Editing a nanobody against a peptidyl-prolyl cis-trans isomerase

Target: MSFGQRDYDRTKPEIDFPGETPPTELVVEDLIEGSGPAVEAGSRVQVHYVGVAWSTGEEFDASWNRGTPLPLTVGVGQVIAGWDQGLLGMKVGGRRRLEIPPHLGYGARGAGSAIGPNETLIFVCDLVSVD

Starting nanobody: QVQLVESGGGSVQAGGSLRLSCAASGRTDIINYMAWFRQAPGKERENVAVIDIRDGSTYYAESVKGRFTISRDNAKNTVYLQMNSLKPEDTAVYYCAASHRLARNIFSPRSYAYWGQGTQVTVSS

Backbone model:
């Protein structure tokens, strides 16, 4: 059974910069509560997101800029652990802020040119649909 | 969806060369990495090479460094694996794979959502 909105009508959020000290553990905050079944490990979902780096406040990626949500399977290691853990329990139409410490992100290695070593990440994620 | 089609496999004597191709189609705007994996009989699938399709950065398994080169044709949504100085231990089914934009462990098959059907490479001594 697929859940989702045919005409997704929210817009790209702005990321609130939370302060000067990054968290040491995953922080999960629902900004908008969704409805329907909750995401669980193995759920195939479509997610709109904005990601910024804590150290610079600069956006490193956003699905909104591409006009299409990112498809993924939650909880199976396709994405960083902060997403695999942080998206659990989301419902369609919800908006969730994630603050992801480096050990649940890209660690000491970082990710190419966009994300440096030991970077804390902030995402705001919208669950657009669940397959 | 992203569709991946490999070609270029075959048989070659040790010391020879082969070039594999992987053509990507569909929603290619949502992937960051393309990679080659290989699987020999009785062994686990292992990473061979990875390319970041945004900035061209490349990564190689230690066993193939200096012999294999991954590259991308920007105009064709195609990646290549040039395999030189082939050895019998390179014999395997080679798979093209594509990752999500937020993949962390670019060397793990678990980080790859889209896979080709595979192409056989056989290196005889």
């Amino acid at each position: 059974m697929s859940f989702g909105q045919r005409d997704y009508d929210r817009t790209k959020p702005e990321i609130d910069f939370p302060g000067e000290t990054p968290p040491t553990e995953l922080v999960v905050e629902d900004l908008i509560e969704g409805s329907g079944p909750a995401v669980e490990a193995g759920s195939r979902v479509q997610v709109h997101y904005v990601g910024v780096a804590w150290s610079t406040g600069e956006e490193f990626d956003a699905s909104w800029n591409r006009g299409t949500p990112l498809p993924l399977t939650v909880g199976v290691g396709q994405v960083i652990a902060g997403w695999d853990q942080g998206l659990l329990g989301m419902k369609v139409g919800g908006r969730r802020r994630l603050e992801i410490p480096p050990h649940l992100g890209y660690g000491a290695r970082g990710a190419g040119s966009a994300i440096g070593p030991n970077e804390t990440l902030i995402f705001v994620c919208d669950l657009v649909s669940v397959d | 969806q992203v569709q991946l089609v490999e070609s270029g496999g075959g048989s070659v004597q040790a010391g020879g060369s082969l070039r594999l191709s992987c053509a990507a189609s569909g929603r290619t705007d949502i992937i960051n990495y393309m990679a080659w994996f290989r699987q020999a009989p009785g062994k686990e699938r292992e990473n061979v090479a990875v390319i970041d399709i945004r900035d061209g950065s490349t990564y190689y398994a230690e066993s193939v460094k200096g012999r294999f080169t991954i590259s991308r044709d920007n105009a064709k949504n195609t990646v290549y694996l040039q395999m030189n100085s082939l050895k019998p231990e390179d014999t395997a089914v080679y798979y093209c794979a594509a990752s999500h934009r937020l993949a962390r462990n670019i060397f793990s098959p678990r980080s790859y959502a889209y896979w080709g059907q595979g192409t056989q490479v056989t290196v005889s001594s």

The site on the isomerase includes a hydrophobic patch (Y49, L70, V79, I80, W83, F123), the loop around G77 and Q78, and the charged R44, D61, R66 and D84. The nanobody starts with CDR3 residue L102 against that patch, while R27 and D29 in CDR1 hydrogen-bond to target T68. Numbering is sequential along each chain, not an antibody scheme, and all edits are to the nanobody. Every structure and outcome here comes from computation, not from an assay.

There is reason to expect that D29S, in CDR1, weakens binding. The aspartate hydrogen-bonds to target T68, and with serine the complex cannot be placed reliably. The shorter, neutral side chain may support this loop less well in the starting design.

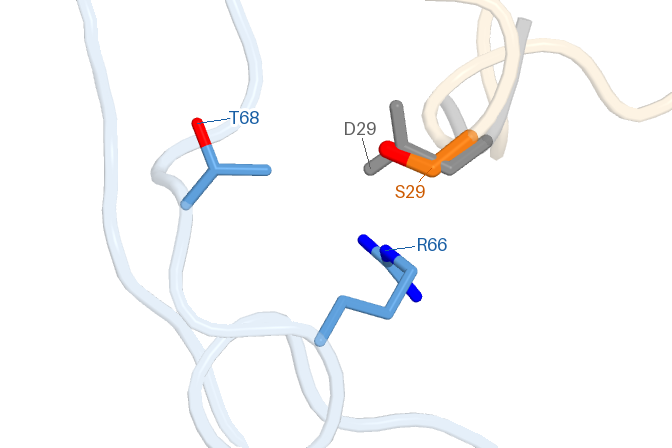
D29S near target R66 and T68, with the old side chain gray, the new one orange and target residues blue. Only one of the repeated predictions is pictured each time, with dashes for its possible hydrogen bonds; the text follows the consensus of the predictions, so the two can differ.

Per the model, S111H in CDR3 probably leaves affinity about the same. Serine grazes target G77 and Q78, while histidine rests against G77 and hydrogen-bonds to its backbone. The added contact brings no evident benefit, so serine stays.

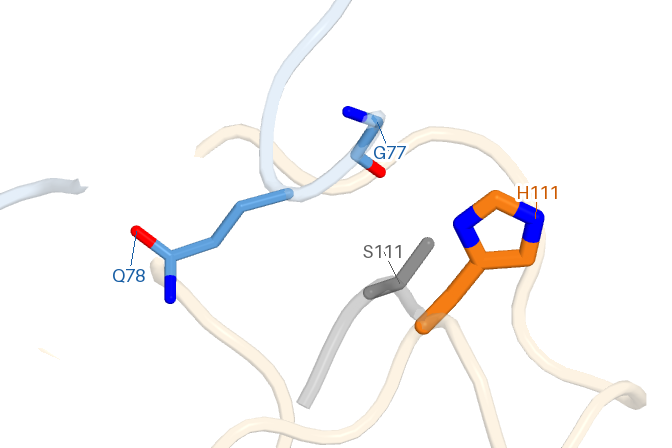
S111H with target G77 and Q78.

The H100Y variant is predicted to bind more tightly than the starting design. This CDR3 histidine hydrogen-bonds to the backbone of target P71 and touches L72 and Q78. Tyrosine gives up that bond but lies across L70, P71, L72 and Q78, while nanobody L102 loses contact with L70. The larger ring plausibly covers this mostly nonpolar strand better. H100Y is kept.

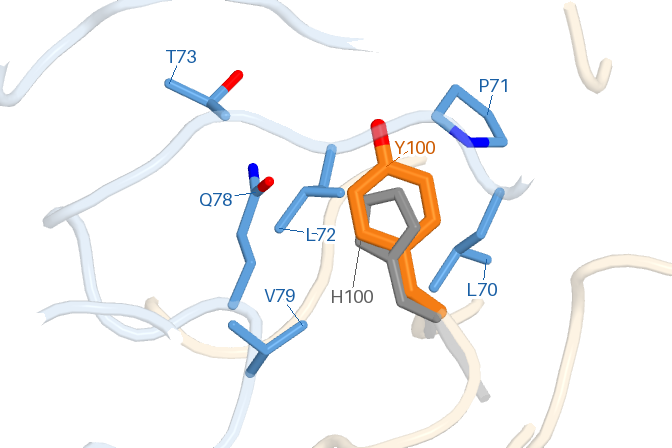
H100Y with target L70, P71, L72 and Q78.

Y114F, at the end of CDR3, is expected to weaken binding. Tyrosine just brushes target P71, and phenylalanine has no consistent contact. The hydroxyl may help, though so light a contact explains little. Tyrosine stays.

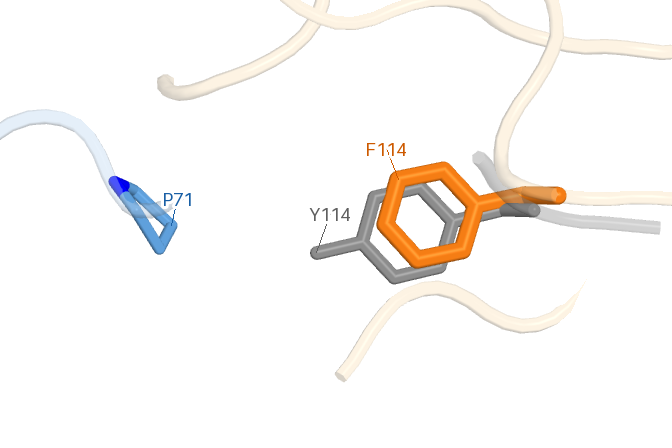
Y114F with target P71.

The model suggests that D29G lowers affinity sharply. The hydrogen bond to target T68 has no side chain left to make it, and the binding mode becomes uncertain. Glycine may also loosen CDR1. The edit is dropped.

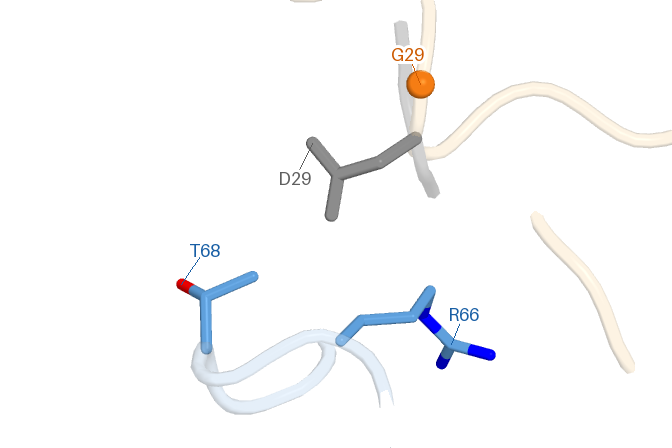
D29G with target R66 and T68.

The R54K variant, edited in CDR2, is predicted to bind far more tightly than the best design so far. Neither side chain contacts the target consistently, so any effect looks indirect. Nanobody R101 moves away from the like-charged target R66 and meets F60, and nanobody L102 gains target I80. However, nanobody R27 now approaches R66, and Y100 loses target L72 and Q78. These mixed shifts hardly explain so large a gain. R54K is kept.

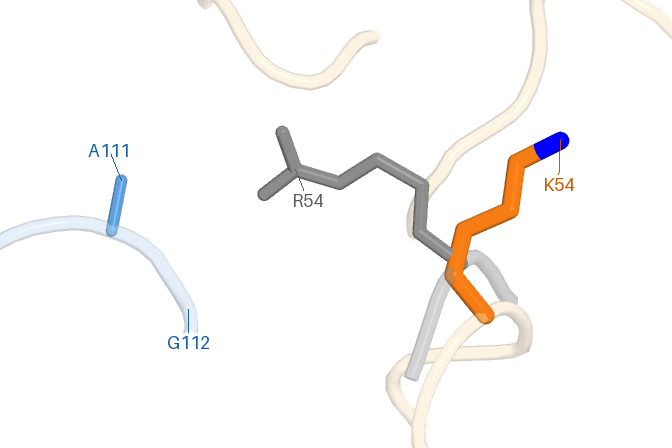
R54K with target A111 and G112.

There is reason to expect weaker binding from Y33W in CDR1. Tryptophan presses against target A111, which tyrosine only skims. Nanobody D55 and R104 gain hydrogen bonds to target S113 and Q78 respectively, while nanobody A113 loses Q78. The contacts do not account for the decline, and the edit is dropped.

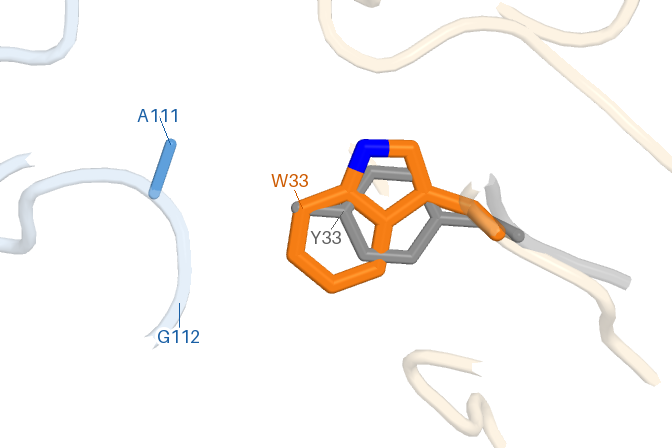
Y33W with target A111 and G112.

Per the model, R110N in CDR3 probably does little to affinity. Both residues only graze target V76, G77 and Q78, which suggests the charge matters little here. Arginine stays.

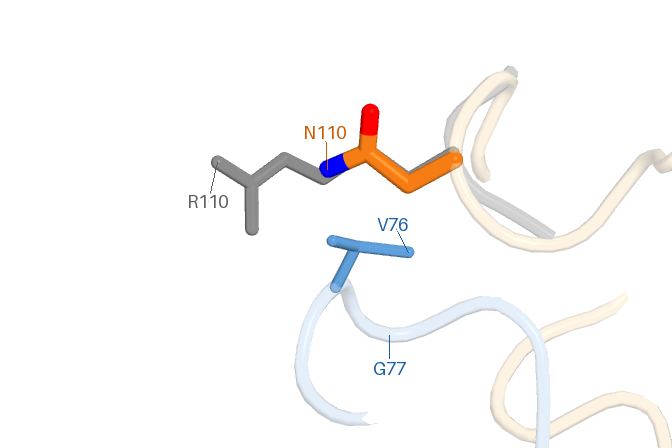
R110N with target V76 and G77.

The R104L+R110L variant is predicted to bind far less tightly than the best design so far. By this stage, R104 in CDR3 lies along target G77, V79, I80 and A81, hydrogen-bonds to the V79 backbone and forms a salt bridge with D84. The variant has no dependable placement. Leucine cannot pair with D84, making R104L the likelier cause, though the edits are not separated. Both are dropped.

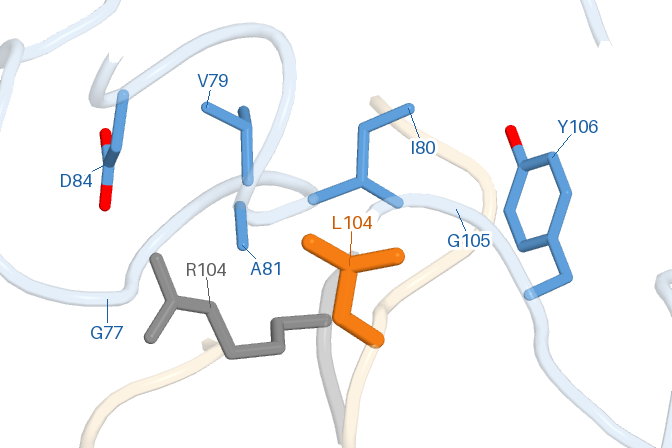
R104L laid onto the earlier design's pose, with target G77, V79, I80, A81 and D84.

R104F alone is expected to weaken binding greatly, and it leaves the complex poorly defined. Phenylalanine offers nonpolar surface but no charge for target D84, so bulk apparently cannot replace arginine's reach and polar bonds. It is discarded.

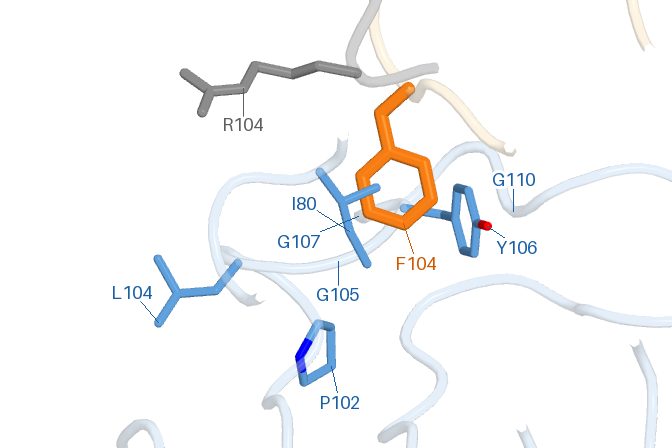
R104F laid onto the earlier design's pose, with target I80, G105 and Y106.

In the model, R104Y+S111E lowers affinity steeply, and no reliable binding mode emerges. Tyrosine cannot form the salt bridge with target D84, and glutamate replaces a serine that now hydrogen-bonds to the target G77 backbone. Either could contribute, and neither is kept.

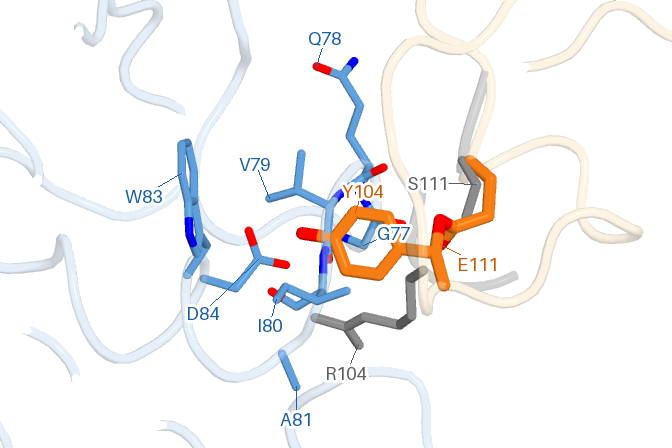
R104Y+S111E laid onto the earlier design's pose, with target G77, Q78, V79 and D84.

The I30R+Y114L variant is predicted to bind far more weakly than the best design so far, with its placement uncertain. I30 in CDR1 sits against target R66, L70 and P71, so arginine would bring a positive charge beside another and onto nonpolar surface. Y114L also removes the ring near target P71. Their shares are unknown, and both are dropped.

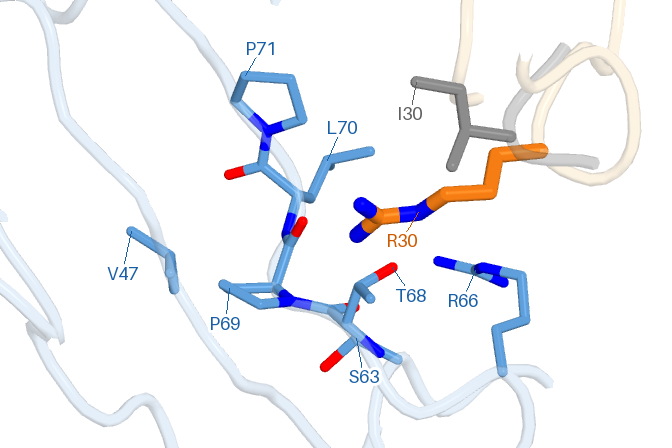
I30R laid onto the earlier design's pose, with target R66, L70 and P71.

There is reason to expect that N32D+S99G, in CDR1 and CDR3, strengthens binding. Neither position holds a steady target contact before or after. Nanobody D29 actually loses a salt bridge it had acquired with target R66, and nanobody R101 leaves target F60 and D61. The contacts do not explain the gain, which may involve loop shape. Both edits are kept.

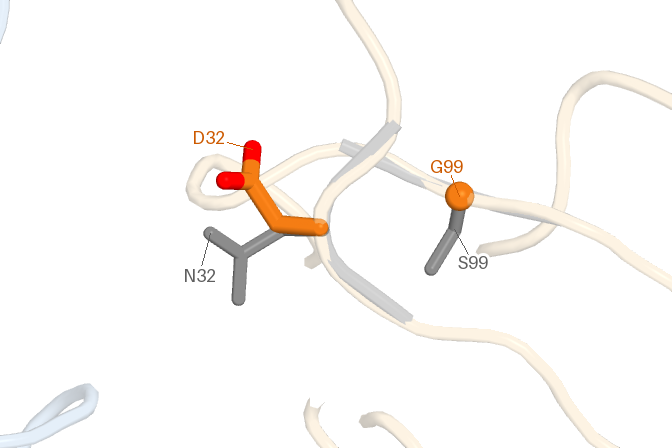
N32D+S99G, with no target residue close enough to draw.

Per the model, D29T+A113E probably boosts affinity. Alanine in CDR3 hardly reaches target Q78, whereas glutamate hydrogen-bonds to it and forms a salt bridge with target R44. Threonine touches target R66 more lightly than aspartate did. Nanobody D55 and R104 gain hydrogen bonds to the backbones of target S113 and Q78, although Y100 loses packing against target P71 and D32 approaches the like-charged target D61. The new charge pair is an appealing explanation, but it is not isolated. Both edits carry forward.

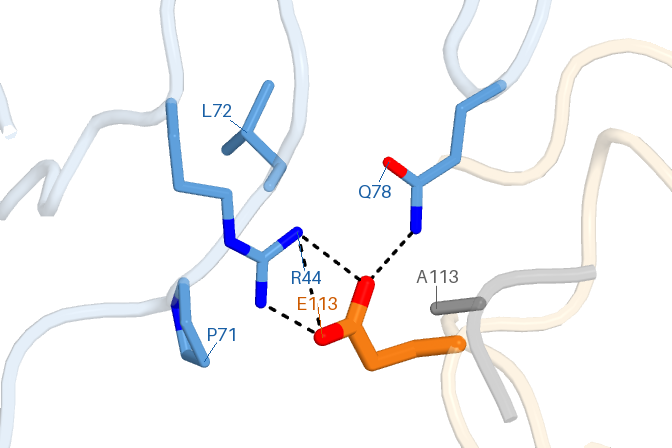
A113E with target R44 and Q78.

The Y100G variant is predicted to bind far less tightly than the best design so far. Tyrosine here covers target L70 and hydrogen-bonds to the P71 backbone, and glycine does neither. Nanobody I30 picks up target P71 and L102 trades target I80 for L70, apparently without making up for the ring. Tyrosine stays.

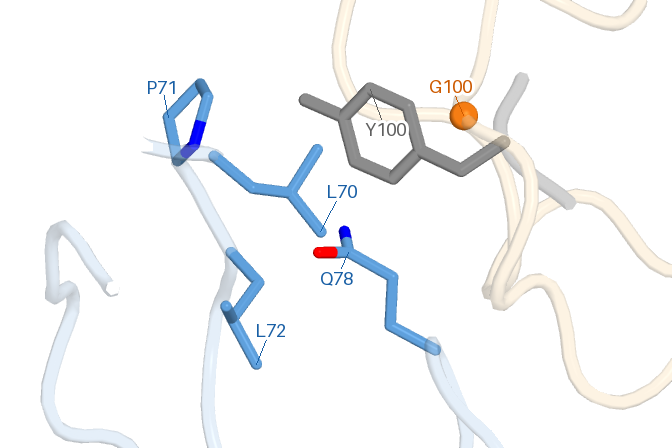
Y100G with target L70, P71, L72 and Q78.

A103G+R104L is expected to make binding much weaker, and the model cannot settle on a complex. Nanobody A103 only brushes target Q78, V79, I80 and Y106, while R104 supplies the salt bridge to target D84. The result fits the other R104 replacements, though glycine may add unwanted flexibility. Neither edit is kept.

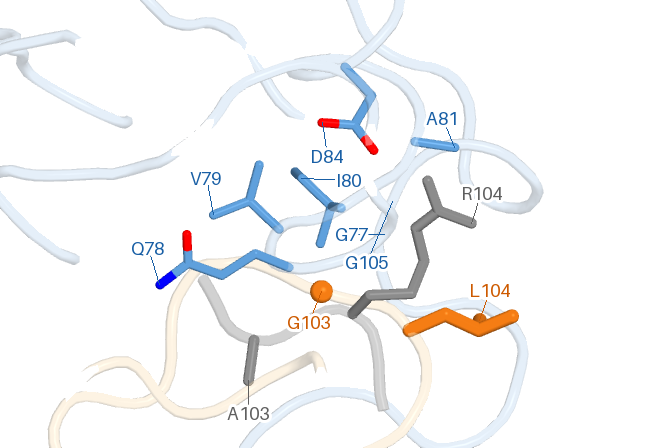
A103G+R104L laid onto the earlier design's pose, with target Q78, V79, I80 and D84.

According to the model, R27H+R110Q probably leaves affinity roughly unchanged. Histidine trades arginine's hydrogen bond to target T68 for a faint touch, and glutamine skims target V76, G77 and Q78 as before. Both positions seem tolerant, but the arginines stay.

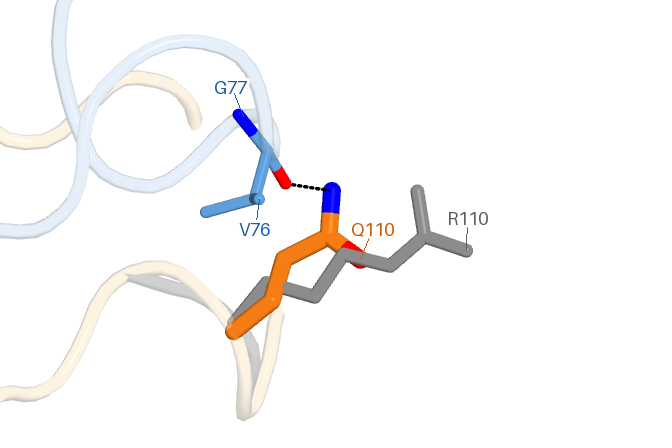
R110Q with target V76 and G77.

The T29S+Y100I variant is predicted to bind far less tightly than the best design so far. Serine grazes target R66 just as threonine does. Isoleucine keeps contact with target L70 but loses the hydrogen bond to the P71 backbone. That points toward Y100I, although serine at nanobody position 29 also fared poorly earlier. Both are dropped.

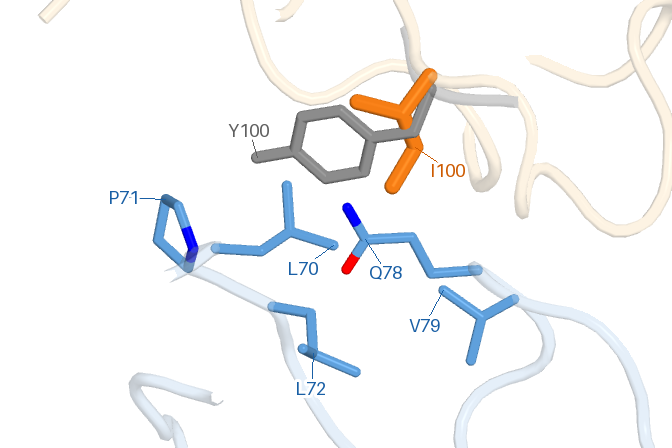
Y100I with target L70, P71, L72 and Q78.

The best design overall carries D29T+N32D+R54K+S99G+H100Y+A113E. It is predicted to bind far more strongly than the start, with a confidently modelled interface.

Final nanobody: QVQLVESGGGSVQAGGSLRLSCAASGRTTIIDYMAWFRQAPGKERENVAVIDIKDGSTYYAESVKGRFTISRDNAKNTVYLQMNSLKPEDTAVYYCAAGYRLARNIFSPRSYEYWGQGTQVTVSS

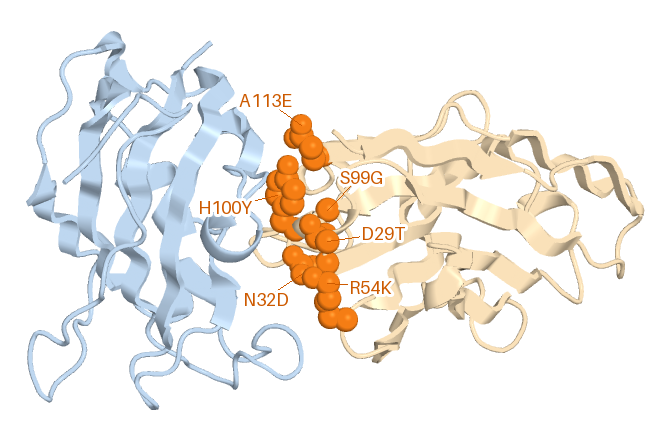
The final complex, with the target pale blue, the nanobody pale orange and side chains that differ from the start as orange spheres.

For this target, the predictions favor an interface carried by CDR3. Nanobody position 104 wants arginine, lying along target G77 and V79 to A81 and pairing with D84. Every variant with leucine or an aromatic there fares far worse. Position 100 favors tyrosine, which covers target L70 and hydrogen-bonds to the P71 backbone. Nanobody L102, never edited, sits against target Y49, V79, I80, W83 and F123, suggesting that it should stay hydrophobic. Glutamate at nanobody 113 complements target R44 and Q78, although its benefit is seen only alongside D29T.

Elsewhere on the nanobody, the predictions favor K54 and the D32 and G99 pair, for reasons the contacts leave unclear, while positions 27, 110 and 111 tolerate some polar swaps. They argue against glycine or serine at 29, tryptophan at 33, phenylalanine at 114 and, less certainly, a positive charge at 30 beside target R66.